The starting design was a 71-residue minibinder, with three helices and an acidic tail, modelled against a bacterial transposase IS200-like domain-containing protein.

The target sequence: MRYRRFYQTGGTYFFTVVADKRQKILTDETVRSALRQAVMTVRERYPFEIEAWVLMPDHLHTIWCLPENDAAYSERWRQIKRYSQYLIGGECRLWQKRFWEHTIRDETDFIHHFNYLHFNPVKHGYVGQVSDWPFSTFHRYVKQGIYPKHWGGSNVDFSIKYDE

The starting binder: EITLAQILRRARRLAASLKGLTPRGRMFIFLHAVYFLAAKNGVSISPDVQDELDRYEALLDEDDDDDDDFI

In silico complex, binder last:
Amino acid sequence: MRYRRFYQTGGTYFFTVVADKRQKILTDETVRSALRQAVMTVRERYPFEIEAWVLMPDHLHTIWCLPENDAAYSERWRQIKRYSQYLIGGECRLWQKRFWEHTIRDETDFIHHFNYLHFNPVKHGYVGQVSDWPFSTFHRYVKQGIYPKHWGGSNVDFSIKYDE
Amino acid sequence: EITLAQILRRARRLAASLKGLTPRGRMFIFLHAVYFLAAKNGVSISPDVQDELDRYEALLDEDDDDDDDFI
């Protein structure tokens, strides 16, 4: 990852995107395959960098960096939702219409959301250790040596956001 | 108006406060913070500081974005 990209980005954003009726279907292999393809396809036409990602059964969180002078994250989500729904087929709606966005405002805000995102599978009780959840960029950052492999137990520090 | 020296101090202070990360993870956050703050505040990174940041970047293993197993 090139750190100079933050120099010229259109912004850094944290998203929450939710399955319709909060159905616990997003981690099914068929849905994951469609989502992966949709994200790849949209990134080719509308570039963005995925700094962090976690996929839960009924929702996802992700941190994106968009290109300089480009804030069109809503169009990217519209296309991702459209393509993934098309690939799955059928009449059952996959995604809620709305999504939640938080513009990352400073370096403390970034690390808070970065850690929150990766801790999410433990927070929701799906696993006892962050490393046990497969659908996460956590493993990328363990391989890069950024997180220790046992991160997310008693050593998680969320207190930084409250230090103003 | 924030100076480059103040940006470096804030980034160092943040990185030092992150007890749950490895030393490489704190270095990663330090680099991220410097570039984020410099861009946000319109502060140019001096050549001497850029040389030091480049050395830190070289110490981190940079992976390209072809790891899509996370989905």
């Amino acid at each position: 990852m090139r750190y100079r990209r933050f120099y010229q980005t259109g912004g850094t954003y944290f998203f929450t995107v939710v399955a319709d009726k909060r159905q616990k279907i997003l981690t099914d292999e068929t849905v994951r395959s469609a989502l992966r393809q949709a994200v790849m396809t949209v990134r080719e036409r509308y570039p963005f960098e995925i700094e962090a990602w976690v996929l839960m059964p009924d929702h996802l969180h992700t941190i994106w960096c968009l290109p300089e002078n480009d804030a069109a994250y809503s169009e990217r989500w519209r296309q991702i939702k459209r393509y993934s729904q098309y690939l799955i087929g059928g009449e059952c709606r996959l995604w809620q219409k709305r999504f939640w966005e938080h513009t990352i405002r400073d370096e403390t805000d970034f690390i808070h959301h970065f850690n929150y995102l990766h801790f999410n599978p433990v927070k929701h009780g799906y696993v006892g250790q962050v490393s046990d959840w497969p659908f996460s960029t956590f493993h990328r950052y363990v391989k890069q040596g950024i997180y220790p492999k046992h991160w997310g137990g008693s050593n998680v520090d969320f207190s930084i956001k409250y230090d103003e | 108006e924030i100076t480059l020296a103040q940006i470096l101090r804030r980034a160092r202070r943040l990185a030092a406060s992150l007890k749950g990360l490895t030393p490489r993870g704190r270095m990663f956050i330090f680099l991220h913070a410097v570039y984020f703050l410099a861009a946000k505040n319109g502060v140019s990174i001096s050549p001497d500081v850029q040389d030091e940041l480049d050395r830190y970047e070289a110490l981190l293993d940079e992976d390209d974005d072809d790891d899509d197993d996370f989905i």

Every structure and every effect on binding described here came from computation, with no experiment behind it.

The binder's second helix lay along the target, with F28, I29 and H32 against a largely hydrophobic surface that included target F110, I111 and F114. The first helix reached target E107 and I111, and the loop between these helices followed the target from G145 to P148. The third helix met the target's N-terminal segment. At the tip of the tail, binder F70 and I71 sat in a separate patch around target W53. Each candidate was made from the best design up to that point, called the parent sequence, and compared with it.

The first candidate carried D67H, in the tail, and predicted binding stayed about the same. The aspartate had only grazed target R140, and the histidine found no lasting partner. This position seemed to have little to lose by giving up its negative charge. The parent sequence stayed as it was.

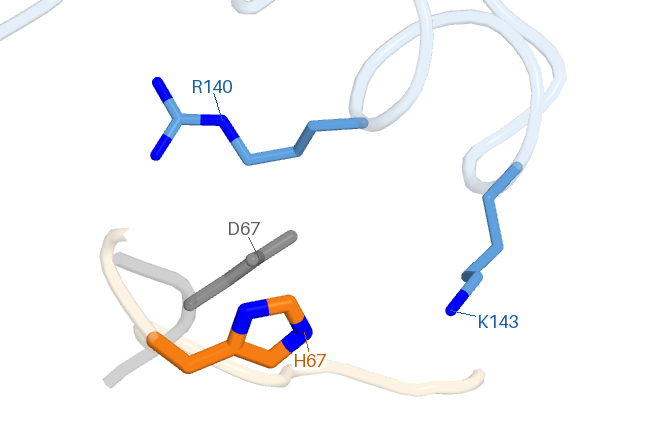
D67H near target R140 and K143, with the old side chain in gray, the new one in orange and target residues in blue. Here and below, any dashes link polar atoms that lie close in one sampled model; a bond that most other predictions lack is treated as absent in the text.

L14Q, in the first helix, brought a predicted loss. The leucine had rested against target E107 and I111, whereas the glutamine variant could not be placed on the target with confidence. Glutamine is similar in size to leucine but ends in a polar amide, which is probably a poor match for the hydrocarbon side chain of target I111. The substitution was dropped.

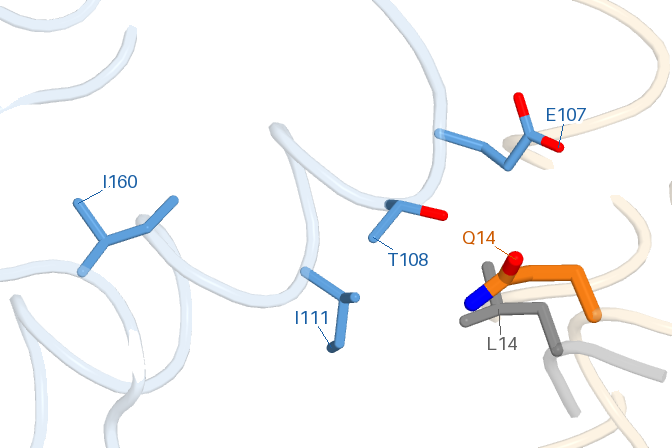
L14Q with target E107, T108, I111 and I160.

Next came A33K, in the second helix, and the predicted loss was large. The alanine's methyl group had sat directly against target E107. A lysine beside a glutamate might suggest a salt bridge, but the variant had no reliable bound arrangement. A likely reading is that the helix lay too close to the target here to admit a long side chain, whatever its charge. Alanine stayed.

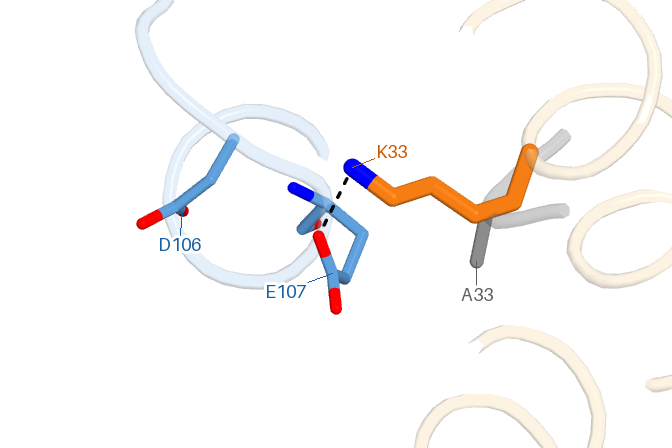
A33K beside target D106 and E107.

Pairing F28L in the second helix with D65K in the tail gave a predicted loss. Binder F28 had nestled among target Y3, F114, Y141 and I146, an aromatic-rich setting well suited to a flat ring, while D65 had held no steady contact. The variant's position on the target was uncertain. Removing the ring is the more plausible cause, but neither substitution was tested alone, and both were discarded.

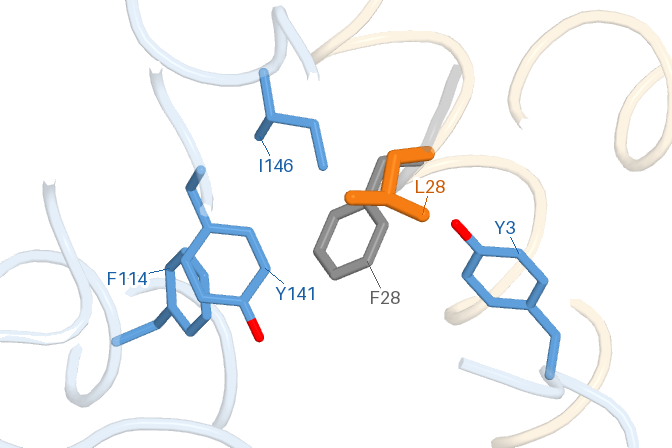
F28L among target Y3, F114, Y141 and I146, with the variant laid onto the earlier design's pose.

L14F, in the first helix, produced a large predicted gain. Phenylalanine kept the leucine's contacts with target E107 and I111 and also reached T108. Nearby, binder F28 picked up target F110, and binder F36 picked up T12 and E107, although some contacts disappeared, including the salt bridge from binder R10 to target E107. Taken with the glutamine result, this suggests that position 14 rewarded a broad nonpolar surface against the target helix. Even glutamate and threonine offer carbon atoms for a ring to lie on. This candidate became the parent sequence.

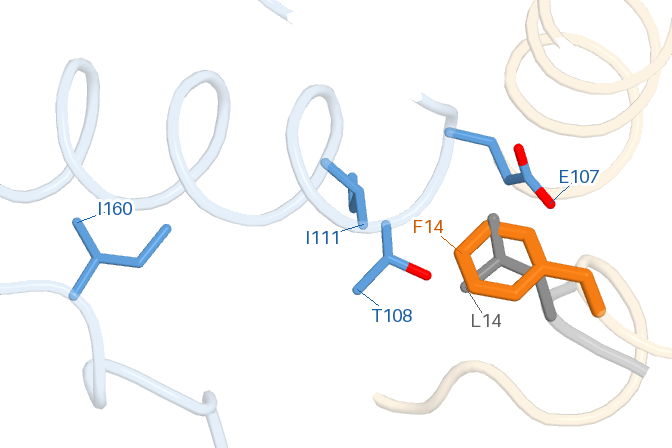
L14F with target E107, T108, I111 and I160.

With K40I, in the second helix, the prediction hardly moved. In the parent sequence the lysine only brushed target D106, and the isoleucine made similarly faint contact with R105. A hydrophobic side chain presumably earns little where it has almost nothing to bury itself against. The lysine was retained.

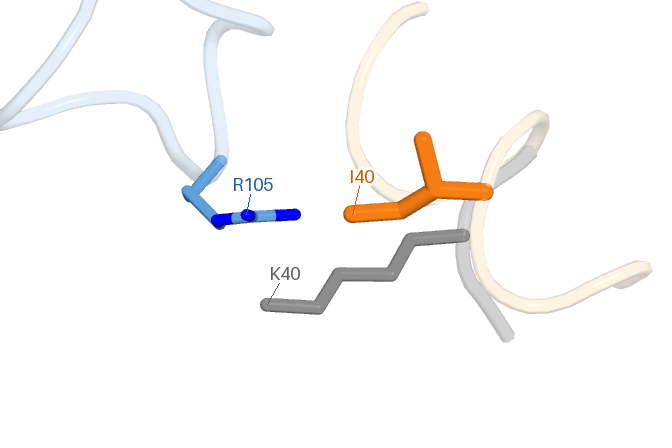
K40I near target R105, with the old binder laid onto the new pose.

R24K, also in the second helix, yielded neither a predicted gain nor a loss. Arginine had hydrogen-bonded to the backbone of target Q144 and leaned on G145, and lysine kept only the G145 contact. Elsewhere, a salt bridge appeared between binder D63 and target K143, while binder L18 lost touch with target I111. Either the hydrogen bond mattered little or the changes offset one another. The substitution was not carried forward.

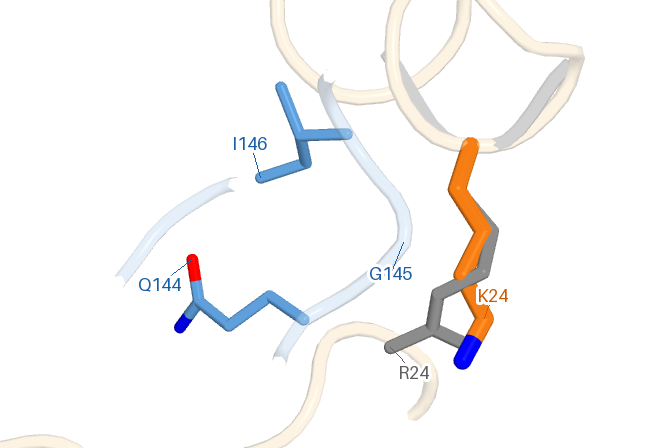
R24K alongside target Q144, G145 and I146.

At the binder's C-terminus, I71S led to a large predicted loss. Isoleucine had fitted against target L35, R36, V39 and W53, with its backbone hydrogen-bonded to R32 and R36. Serine managed only a glancing contact with W53. Its neighbor, binder F70, shifted toward target L35, R36 and L55, giving up I50 and a backbone hydrogen bond with S136. The small polar side chain apparently left a hydrophobic pocket vacant, and the tail rearranged around the gap. The parent sequence kept its isoleucine.

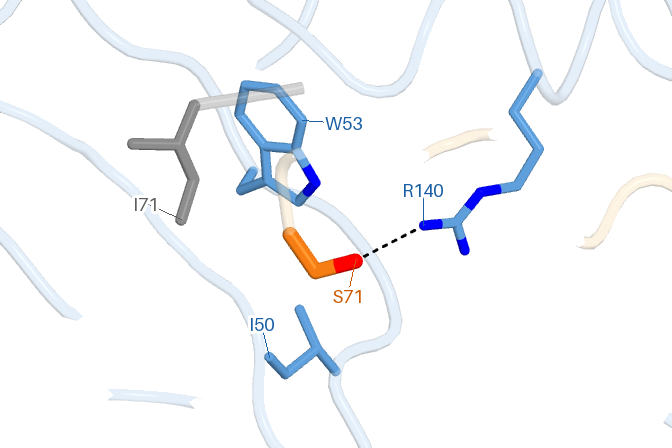
I71S with target I50, W53 and R140, with the old binder laid onto the new pose.

The next candidate put I71N at the same position, for a predicted loss. Asparagine merely skimmed target R32, R36 and W53. As with serine, binder D69 lost its salt bridge to target R36, and binder F70 lost its backbone bond to S136. Asparagine is closer to isoleucine in bulk, which may explain the milder penalty, but its amide is a poor stand-in for hydrocarbon. It too was set aside.

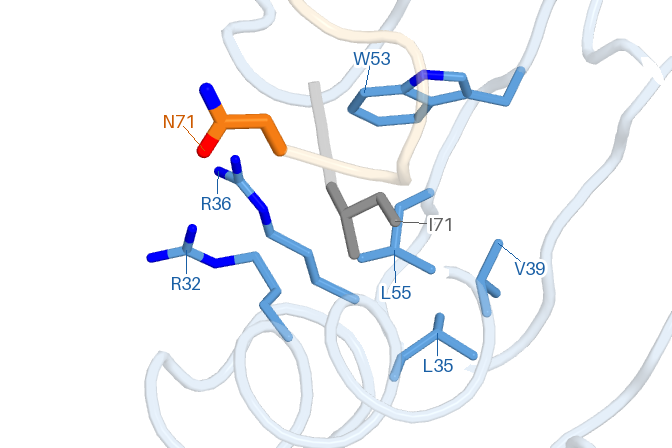
I71N among target R32, L35, R36, V39, W53 and L55.

One residue earlier in the tail, F70Y left predicted binding essentially unchanged. Tyrosine preserved the phenylalanine's packing against target I50, W53 and T137 and its backbone hydrogen bond with S136, and it also lay against S136. The shared ring seemed to do the work, with the added hydroxyl tolerated but of no clear benefit. Phenylalanine remained in the parent sequence.

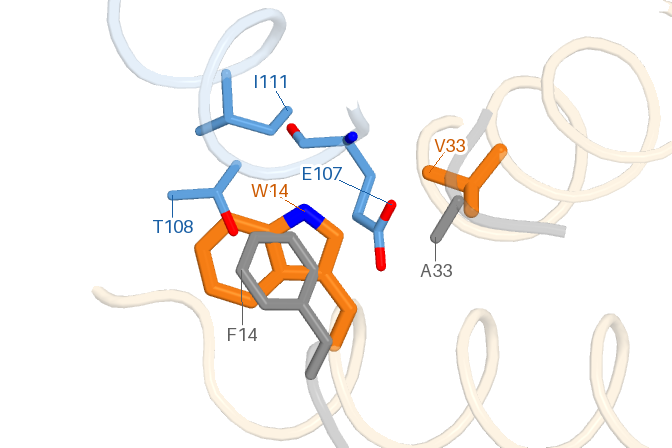
F14W and A33V with target E107, T108 and I111.

That comparison of tail rings used the same parent sequence as the candidate just before it, which combined F14W in the first helix with A33V in the second and showed a large predicted loss. Binder F14 had covered target E107, T108 and I111, and A33 had also touched E107. With both enlarged, no dependable bound structure emerged. Crowding around E107 is a reasonable guess, and valine is also less favorable in a helix than alanine, but the loss cannot be assigned to either substitution. Neither was kept.

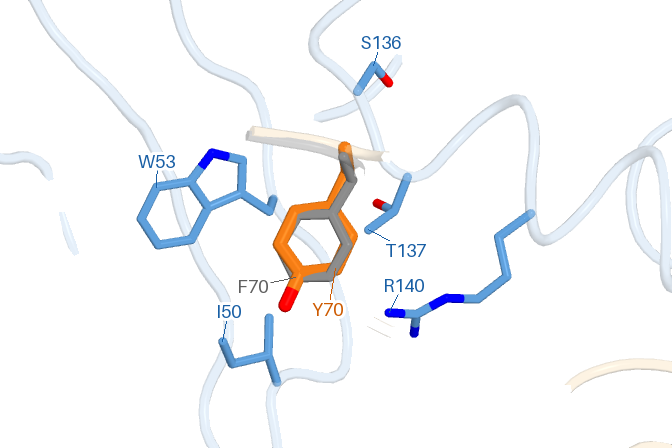
F70Y with target I50, W53, S136, T137 and R140.

I71L, at the tip of the tail, came out about level with the parent sequence in predicted binding. Leucine still lay against target L35, R36 and W53 and kept the backbone hydrogen bond to R36, though it lacked isoleucine's contact with V39 and its bond to R32. Set beside serine and asparagine, this suggests that the pocket needed a sizeable aliphatic group and was forgiving about its branching. The parent sequence was unchanged.

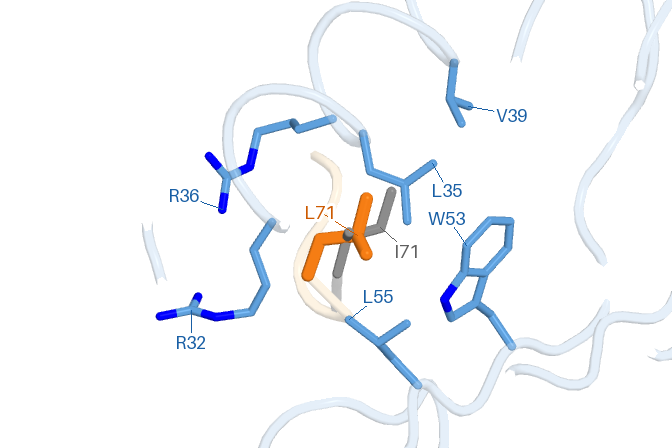
I71L among target R32, L35, R36, V39, W53 and L55.

H32W, in the middle of the second helix, delivered a large predicted gain. In the parent sequence, histidine had packed only against target F110. Tryptophan held that contact and extended to F6, Q8, T12 and E107, so its larger ring system probably helped by spanning the space between the target's N-terminal segment and the helix bearing F110. The salt bridge from binder R10 to target E107 returned, as did a hydrogen bond from binder K40 to the backbone of target R105. H32W joined L14F in the parent sequence.

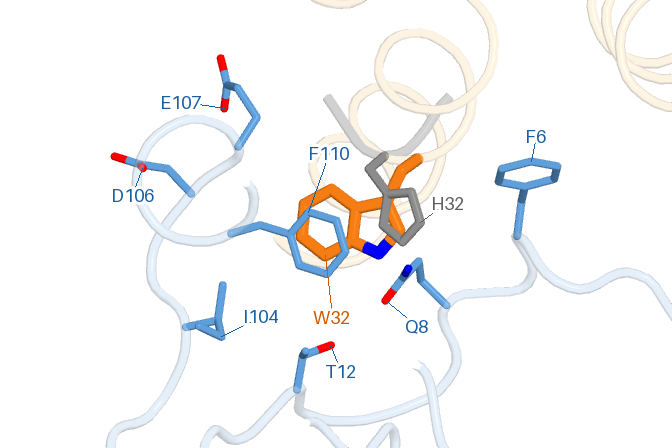
H32W with target F6, Q8, T12, I104, D106, E107 and F110.

Further along that helix, A39S made no appreciable difference to the prediction. Alanine had rested on target Q8, while serine made only passing contact with T9. Such a small contact with a polar loop was probably dispensable, and the new hydroxyl found no steady hydrogen bond to the target. Alanine was kept.

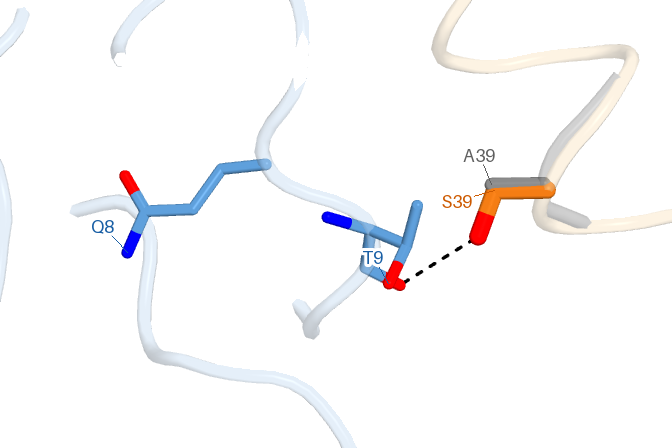
A39S next to target Q8 and T9.

G20D, in the loop after the first helix, was combined with D68Y in the tail, and the result was a predicted gain. Glycine had scarcely reached target P148 and W151, whereas aspartate lay against W151 and hydrogen-bonded to it. At position 68, an aspartate with no stable partner gave way to a tyrosine that stretched across target R36, V39 and M40, hydrogen-bonded to R43, and bonded through its backbone to R36. Both changes make chemical sense, since a carboxylate can accept a hydrogen bond from tryptophan, and tyrosine suits a surface that mixes nonpolar and charged groups. Their separate contributions are unknown, and both entered the parent sequence.

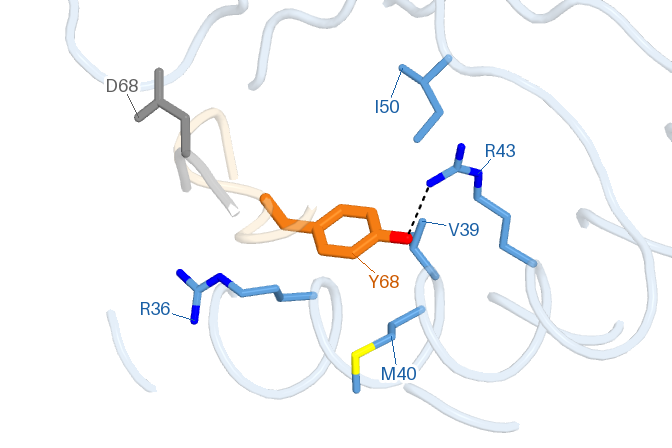
D68Y with target R36, V39, M40, R43 and I50, with the old binder laid onto the new pose.

On this new background, I71L registered no clear predicted gain or loss. Leucine kept the packing against target L35, R36 and W53, but not isoleucine's contacts with R32 and V39 or its backbone hydrogen bonds. Other contacts may have compensated, including a new salt bridge from binder D66 to target R36. Isoleucine stayed.

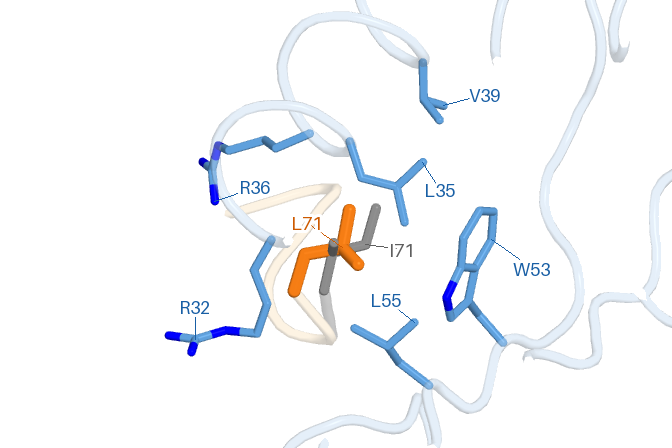
I71L with target R32, L35, R36, V39, W53 and L55 around it.

The best design overall carried L14F, G20D, H32W and D68Y. It showed a large predicted gain over the starting design, and its interface was modelled with confidence.

The final binder: EITLAQILRRARRFAASLKDLTPRGRMFIFLWAVYFLAAKNGVSISPDVQDELDRYEALLDEDDDDDYDFI

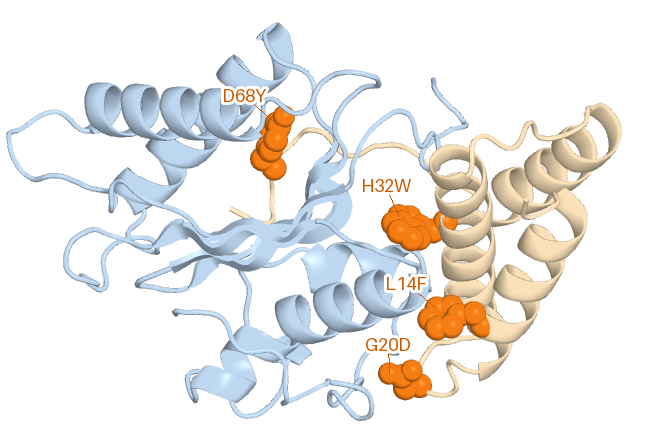
The whole final complex, with the target in pale blue, the binder in pale orange and the side chains that differ from the start as orange spheres.

For this target, the predictions favored a binder that covered two patches with large, mostly nonpolar side chains. Around target E107, F110 and I111, the clearest preferences were for phenylalanine at binder position 14 and tryptophan at 32. Alanine at 33 and phenylalanine at 28 also looked worth preserving, although the evidence for F28 came from a paired substitution. Around target W53, the predictions favored isoleucine or leucine at binder position 71 and accepted either phenylalanine or tyrosine at 70. Aspartate at 20 and tyrosine at 68 were favored as a pair, extending the interface to target W151 and along the helix bearing R36 and R43.

The changes to avoid, by the same predictions, were polar side chains at binder positions 14 and 71, lysine at 33, and enlarging F14 and A33 together. The substitutions tried at 24, 39, 40 and 67 made little difference.